# An antibody Fv against an archaeal MoaD/ThiS protein

A leucine set in a loop rich in charged side chains marks this site on a MoaD/ThiS family protein from a Thermoprotei archaeon. The binder is an antibody Fv. All structures and binding effects described here come from computation, not experiment.

Target: MKVNVYFYGVLKKFAGYSHIEVEVEENTSIKKLVRAVIKKINKADFAERFYDRNRDFVKPDIVVLINDKDINLLEGEKTIIKEGNKIVFIPSIHGG

Starting Fv: VH: QVQLQQSGPGLVKPSGTLSLTCAVSGASSSTYYIISWVRQSPGRGLEWIGGISQKGQTGYSPSLKSRVTMSVDQPKNQFSLHLTSVTAADTAVYYCARSSGLLEYWGQGTLVTVSS VL: DIQLTQSPSSLSVSVGDRVTITCRASQAISRNLAWYQQKPGKAPKLLLYAADTLQSGVPSRFSGSGSGTDFTLTISSLQPEDFATYYCQHSPGRSFFGGGTKVEIK

Structure prediction before any mutation:
């Protein structure tokens, strides 16, 4: 299945794209999609800003939306993705 | 800097509706965030009630889902919590907090007592 | 659903003591655990996230450890301002909180 992934703020700069299309297996979790995104972008500086090895997920300051709904309103990293979903990653740049 | 100011009545009659408001300041309208509502009973821990994005999308605790609604007045950055059919078990300090999974910014808390 | 069990429920300690608080998750949660401090009449304050990462402005006497199911918050030398209740929390997703640990003066 195919999903559309969008990057905002500094993630757009590090990714080199405003958006990409990612192909994943059906019933894939957002956690597995994050791994697929890292592989597809394949840039060390992007992975350093985007991914937290200790959490095996995005950095804590990155907001994750699935069809405009925050995963914190869903099942978190275990949330299942469906075909045609719009996935958005937004870094928090706010220190106050 | 981000600040959350709570308001609403502190006393609600049994079977009535608890209604609270959280006003968010210091955040850009283009900045994505969610407001989580968390309550704390006297002498016990914290319980997540639900959350709402600045665009109005909601997620509720399964145990409260049938009684809770949340809304946002987007131009004012004002978030509302409604909990219907309240009992003494709903007496608690209610907090709003800005969340990205971590609760970094909190309102001051509002004690709501459910009593005749 | 994830349950977080904190122990002990309370501690009586003196200034200068090393304080250790534990949090156990009912399921493996990797390092997705945060710690909060709450003083009477105040909202909770984020101390640590990702099990061991200090929030900006938090003193270095606070440290965290753990992965999977067993997590620890340590205060290396308790200060007068550290008397408070401490909570663990699991995220992302629907937030789950521990029952709290009250750290009070002996």
């Amino acid at each position: 299945m195919k999903v559309n992934v969008y990057f905002y703020g500094v993630l757009k700069k590090f990714a080199g794209y405003s958006h990409i299309e990612v192909e994943v297996e059906e019933n894939t979790s957002i956690k597995k999609l994050v791994r697929a995104v890292i592989k597809k972008i394949n840039k060390a500086d992007f992975a350093e800003r985007f991914y937290d090895r200790n959490r095996d997920f995005v950095k804590p300051d990155i907001v994750v939306l699935i069809n405009d709904k925050d995963i914190n309103l869903l099942e978190g990293e275990k949330t299942i993705i469906k075909e045609g979903n719009k996935i958005v990653f937004i870094p928090s740049i706010h220190g106050g | 800097q981000v600040q959350l100011q709570q308001s609403g009545p502190g006393l609600v009659k049994p079977s009535g509706t608890l209604s609270l408001t959280c006003a968010v300041s210091g955040a850009s309208s283009s900045t994505y965030y969610i407001i989580s509502w968390v309550r704390q009973s006297p002498g016990r821990g914290l319980e997540w009630i639900g959350g709402i994005s600045q665009k109005g999308q909601t997620g509720y605790s399964p145990s409260l889902k049938s009684r809770v609604t949340m809304s946002v007045d987007q131009p004012k950055n004002q978030f509302s919590l409604h909990l219907t059919s309240v009992t003494a078990a709903d007496t608690a300090v209610y907090y709003c907090a800005r969340s990205s999974g971590l609760l970094e910014y909190w309102g001051q808390g509002t004690l709501v007592t459910v009593s005749s | 659903d994830i349950q977080l069990t904190q122990s002990p429920s309370s501690l009586s300690v003196s200034v200068g003591d090393r304080v250790t608080i534990t949090c156990r998750a009912s399921q493996a949660i990797s390092r997705n655990l945060a710690w909060y401090q709450q003083k009477p009449g105040k909202a909770p304050k984020l101390l640590l996230y990702a099990a061991d990462t200090l929030q900006s402005g938090v003193p270095s006497r606070f440290s965290g450890s753990g992965s999977g199911t067993d997590f620890t918050l340590t205060i290396s030398s308790l200060q007068p301002e550290d008397f408070a209740t401490y909570y663990c929390q699991h995220s992302p997703g629907r937030s789950f909180f521990g029952g709290g640990t009250k750290v009070e003066i002996k």

H: and L: mark the heavy and light chains, each numbered sequentially; unprefixed residues belong to the target. Initially, H:Y32 lies against V63, L65, D70 and I90, H:I34 against D70 and L73, and L:R31 against N54, while L:R94 forms a salt bridge with E75. Each mutant is built on the incumbent, the best design so far.

## 1. H:G59P + H:Y105E + L:G93S

Relative to the incumbent, this mutant is predicted to bind far worse. Originally, H:G59 in CDR-H2 grazes L73, H:Y105 in CDR-H3 grazes H94 and G95, and the L:G93 backbone in CDR-L3 hydrogen-bonds to N72. No reliable complex emerges, so the cause is unresolved.

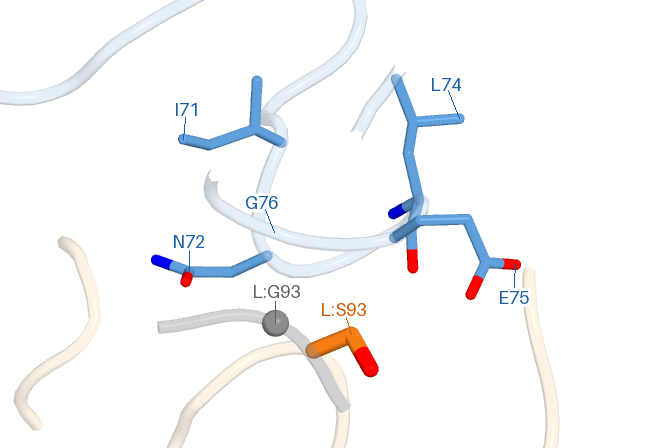
L:G93S near target I71, N72 and E75, with the old side chain gray, the new orange and the target blue. Dashes in these pictures mark polar contacts in a single prediction; the discussion ignores those that don't recur across predictions.

## 2. H:S53N + H:G59E + L:A50V

These mutations yield a much looser predicted binder, with no dependable docking. Both heavy-chain positions border L73, a nonpolar partner that may suit glutamate poorly. In CDR-L2, valine adds bulk where L:A50 rests against R55.

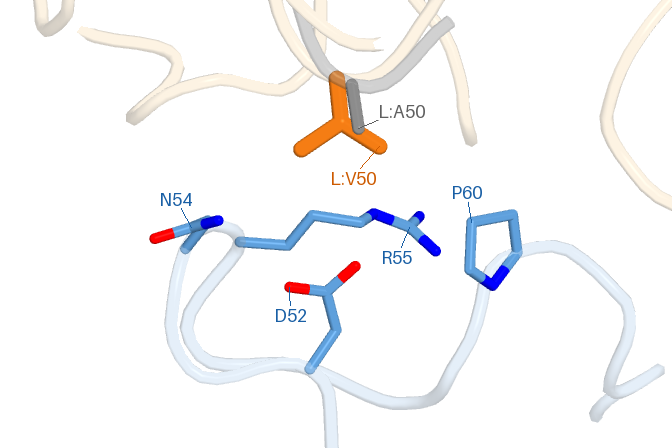
L:A50V near target N54, R55 and P60.

## 3. H:T31V + H:Q57S + L:P92D

The predicted outcome is essentially unchanged affinity. Shortening H:Q57 in CDR-H2 costs its packing on D68 and K69 and its hydrogen bond to the K69 backbone. In CDR-L3, L:D92 gains a bond to the E77 backbone, though close to that residue's negative charge. These effects may cancel. H:V31 in CDR-H1 stays off the target.

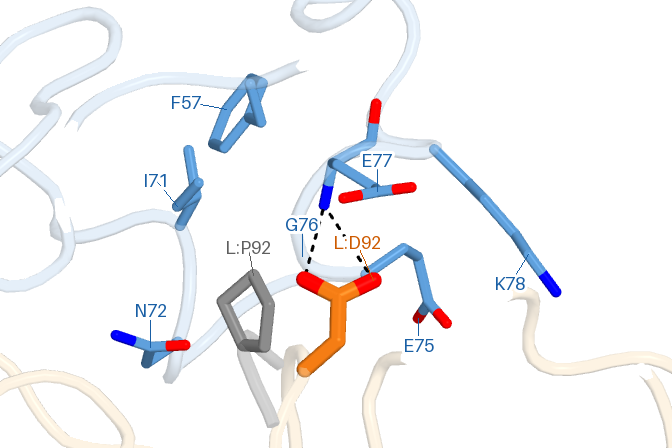
L:P92D near target E75, G76 and E77.

## 4. H:S100D

Of the incumbent and this mutant, the better predicted binder is the incumbent. This CDR-H3 position loses its backbone hydrogen bond to N72, and the Fv shifts. The aspartate only brushes P60 and I93, apparently offering nothing in return.

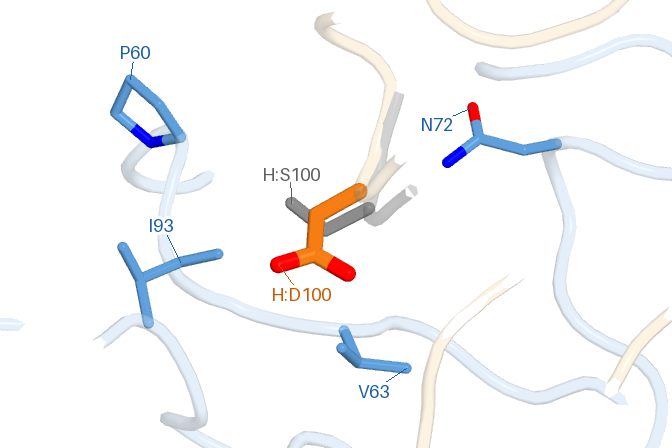
H:S100D near target P60, N72 and I93.

## 5. H:G59L

H:G59L is predicted to improve binding. Leucine packs against L73, which glycine hardly reached, and L:R31 gains a hydrogen bond to the N54 backbone. The bonds from H:T58 to K69 and L:G93 to N72 disappear, as does the E75 salt bridge, suggesting that burying nonpolar surface outweighs them. This mutant becomes the incumbent.

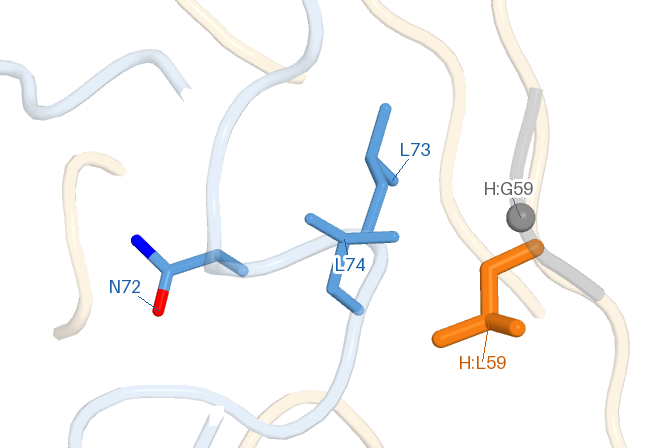
H:G59L near target N72, L73 and L74.

## 6. H:S100D + H:G101R + L:S95K

Relative to the incumbent, this mutant is expected to bind better. The Fv repositions: H:R101 in CDR-H3 reaches S92, H:L102 takes over P60 from L:Y49, and both L:R31 and L:D52 hydrogen-bond to N54. Neither H:D100 nor L:K95 in CDR-L3 holds a steady contact. Arginine's reach is a plausible contributor, but is not isolated here. All three mutations are kept.

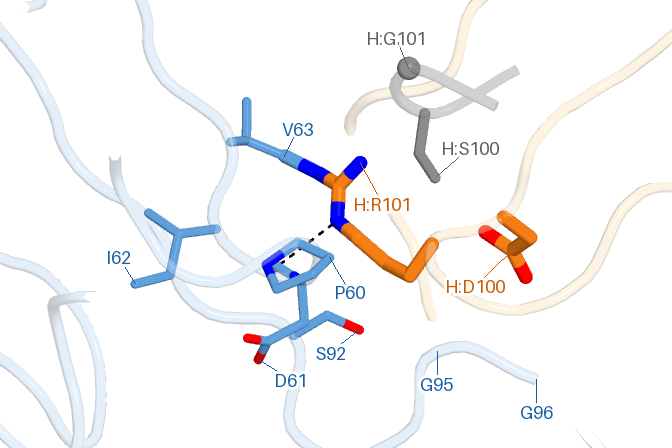
H:G101R and H:S100D near target P60, D61 and S92, with the old binder laid onto the new pose.

## 7. H:Q57K + H:L103W

This pair yields a far looser predicted binder, without a credible complex. H:Q57 had hydrogen-bonded to the D68 backbone and leaned on K69, which could repel a lysine. Tryptophan might also crowd CDR-H3, where H:L103 had no steady target contact.

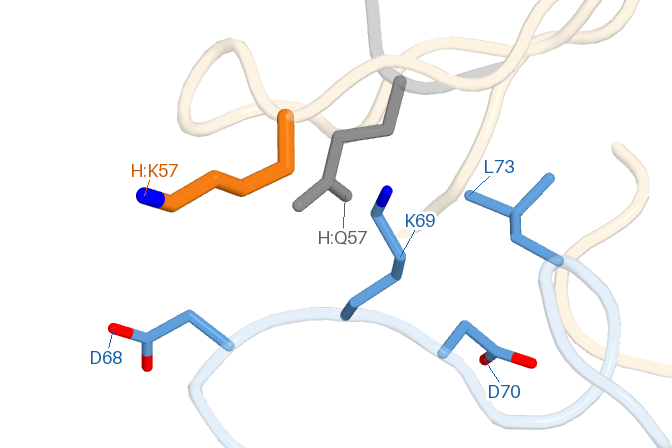
H:Q57K near target D68, K69 and D70.

## 8. H:S29T + H:D100T

The predicted outcome is a loss of affinity. H:T100 restores the backbone bond to N72, but the Fv shifts and L:R31 and L:D52 lose hydrogen bonds to N54. In this setting, the N72 bond seems a poor trade. H:T29 in CDR-H1 remains off the interface.

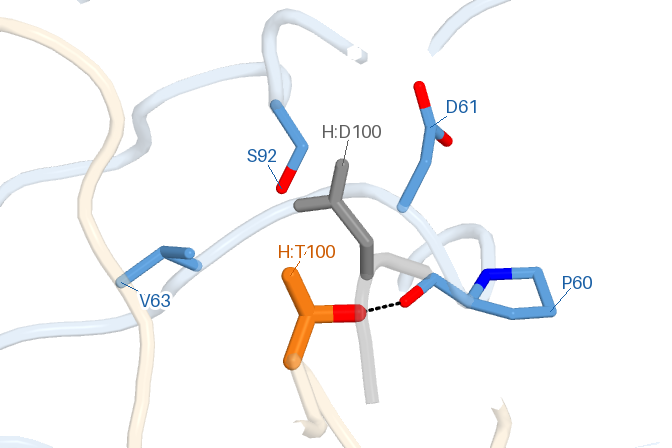
H:D100T near target P60, D61 and S92, with the old binder laid onto the new pose.

## 9. H:L59G + H:R101G + L:P92D

Between this mutant and the incumbent, the prediction favors the incumbent. The glycines surrender packing on L73 and S92, and hydrogen bonds to N54 are lost. L:D92 exchanges proline's backbone bond with G76 for one to the E77 backbone, which does not rescue the combination.

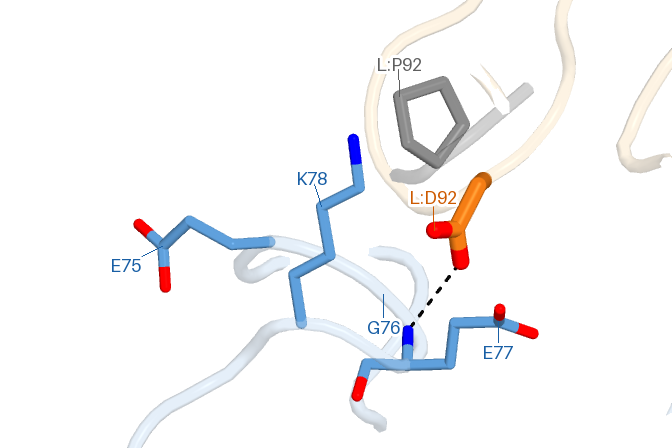
L:P92D near target G76, E77 and K78.

## 10. H:Y32S + L:D52E + L:G93L

These mutations are predicted to impair binding severely. The CDR-H1 tyrosine covers V63, L65 and I90, whereas serine scarcely reaches L65. Uncovering this hydrophobic patch is a likely cost, although L:L93 also coincides with the loss of the neighboring G76 bond. L:E52 in CDR-L2 still bonds to N54.

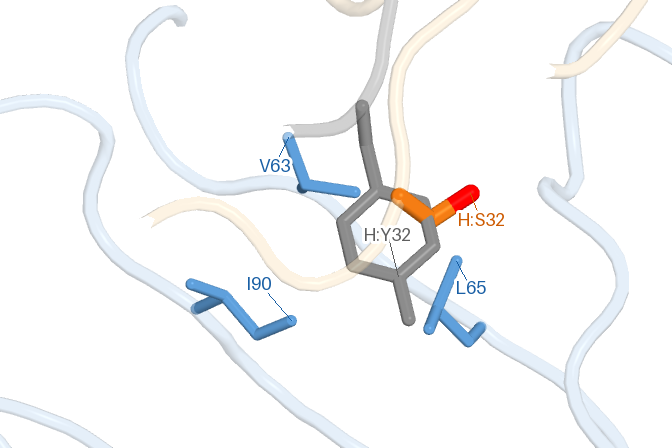
H:Y32S near target V63, L65 and I90.

## 11. L:R31Q

Relative to the incumbent, L:R31Q is predicted to bind worse. The CDR-L1 arginine packs on N54 and hydrogen-bonds to its backbone and side chain; glutamine merely skims N54 and R55. The L:D52 bond to N54 and the L:P92 bond to G76 also vanish, suggesting that the long, donor-rich arginine steadies the surrounding interface.

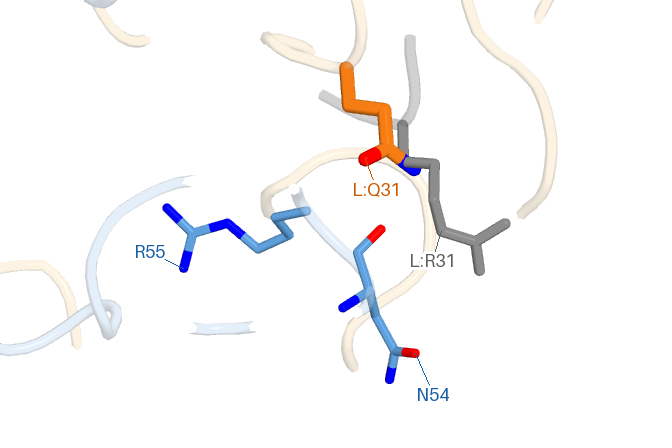
L:R31Q near target N54 and R55.

## 12. H:L59G + H:R101G

This double reversion yields a looser predicted binder. As in mutant 9, packing on L73 and S92 fades and hydrogen bonds to N54 go, so those losses do not require L:P92D. A bond from L:N32 to E77 also forms without it.

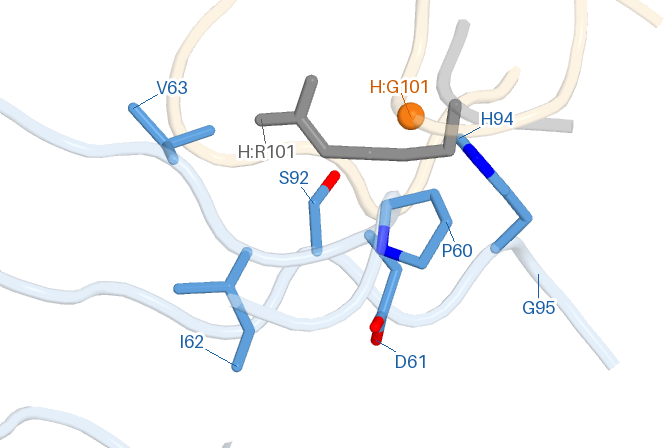
H:R101G near target P60, D61 and S92.

## 13. H:Q57N + H:L59G + H:L102G

The predicted outcome is a large loss of affinity. Every side chain shrinks: asparagine keeps K69 but misses the D68 backbone, and the glycines release L73 and P60. The Fv shifts and loses hydrogen bonds to N54. Regaining the E75 salt bridge does not compensate.

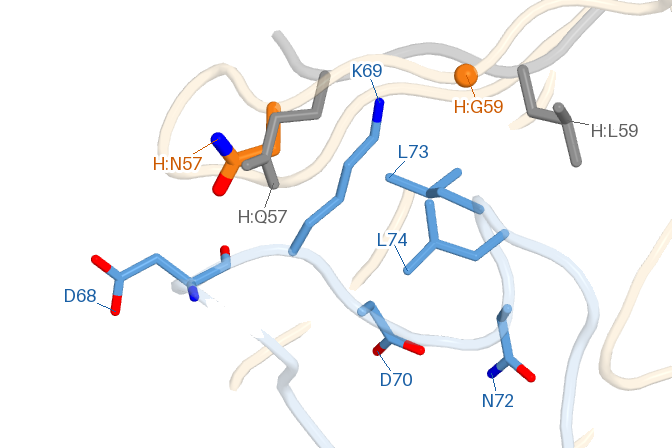
H:Q57N and H:L59G near target D68, K69 and L73.

## 14. H:D100N + H:L102A + L:R31K

Of the two designs, the incumbent is by far the better predicted binder. In a shifted complex, H:N100 bonds to S92 and packs on H94, but H:A102 leaves P60. L:K31 touches N54 without arginine's hydrogen bonds, suggesting that positive charge alone is insufficient.

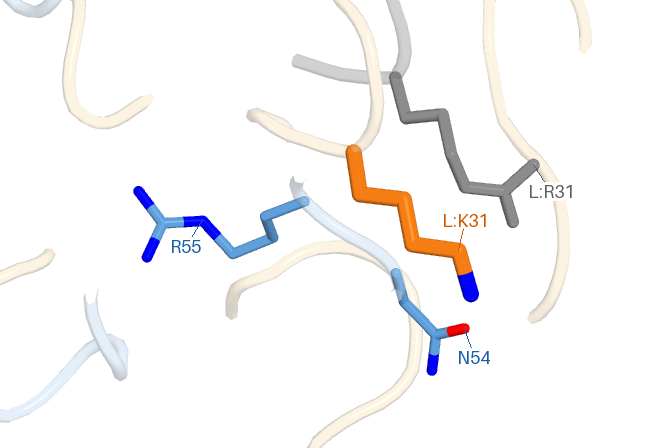
L:R31K near target N54 and R55.

## 15. H:R101G + L:G93A

This pair is expected to impair binding greatly. H:G101 loses touch with the target, and hydrogen bonds to N54 disappear even with H:L59 present. L:A93 packs on N72 and E75, but the adjacent bond to G76 breaks, perhaps because this turn prefers glycine.

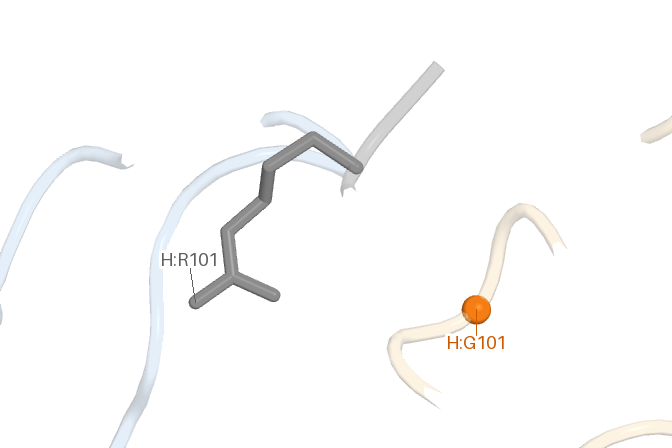
H:R101G with the old binder laid onto the new pose and no target residue close enough to draw.

## 16. H:L59P

Relative to the incumbent, H:L59P is predicted to bind far worse, and no trustworthy complex forms. Proline gives up leucine's reach toward L73, but so does glycine, which still docks. Proline's rigid ring and missing backbone NH may therefore distort CDR-H2, which could also explain mutant 1.

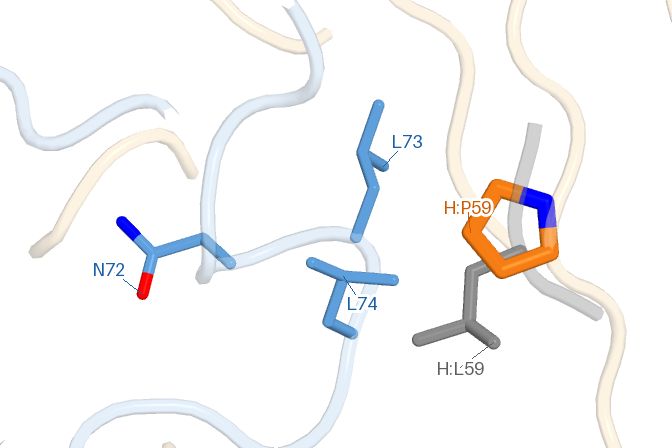
H:L59P near target N72, L73 and L74, with the mutant laid onto the earlier design's pose.

## 17. H:S99M + L:P92D

This pair yields a tighter predicted binder and is kept. L:D92 again packs on G76 and E77 and bonds to the E77 backbone despite the like charge, while L:N32 also bonds to E77. H:M99 in CDR-H3, like the serine before it, has no steady target contact. Since L:P92D also appears in mutants predicted to be neutral or weaker, neither mutation can take sole credit.

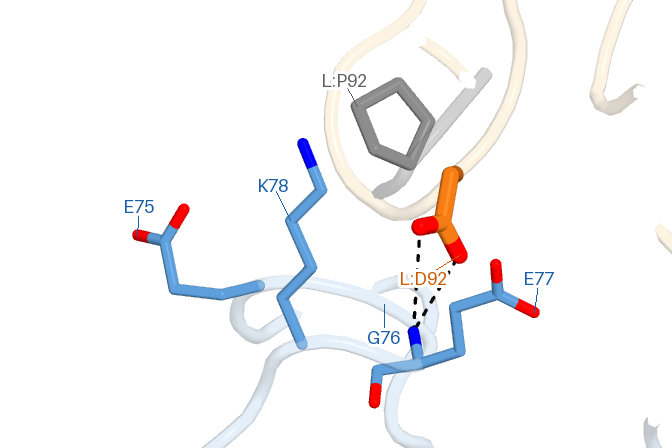
L:P92D near target G76, E77 and K78.

## The final design

Mutant 17 is the best overall, with a confidently modelled interface and much stronger predicted binding than the start. It carries H:G59L + H:S99M + H:S100D + H:G101R + L:P92D + L:S95K.

Final Fv: VH: QVQLQQSGPGLVKPSGTLSLTCAVSGASSSTYYIISWVRQSPGRGLEWIGGISQKGQTLYSPSLKSRVTMSVDQPKNQFSLHLTSVTAADTAVYYCARMDRLLEYWGQGTLVTVSS VL: DIQLTQSPSSLSVSVGDRVTITCRASQAISRNLAWYQQKPGKAPKLLLYAADTLQSGVPSRFSGSGSGTDFTLTISSLQPEDFATYYCQHSDGRKFFGGGTKVEIK

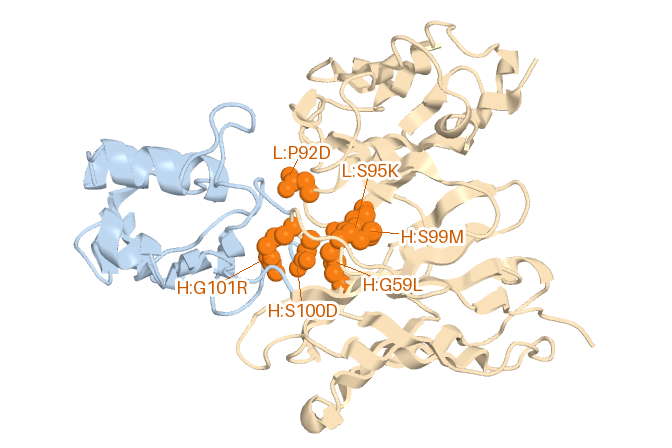
The final complex, with the target pale blue, the binder pale orange and side chains that differ from the start as orange spheres.

## What the target wants

The predictions favor nonpolar cover in several places: leucine at H:59 against L73, supported by H:I34; tyrosine at H:32 over V63 and L65; and leucine at H:102 on P60. Of these, only H:59 is tested by single mutations.

They also favor hydrogen bonds around N54, led by L:R31 and joined by L:A50, L:D52 and L:T53. Long side chains appear useful elsewhere: H:Q57 reaches the D68 backbone, and H:R101 finally rests on D61 and V63. Aspartate at L:92 can engage the E77 backbone, though its benefit is unproven and may depend on context.

The predictions disfavor proline at H:59, glutamine at L:31 and, less certainly, replacing L:G93 or trimming the large contacting side chains. In the modelled complexes, new polar contacts elsewhere do not rescue the mutants that loosen their hold on N54.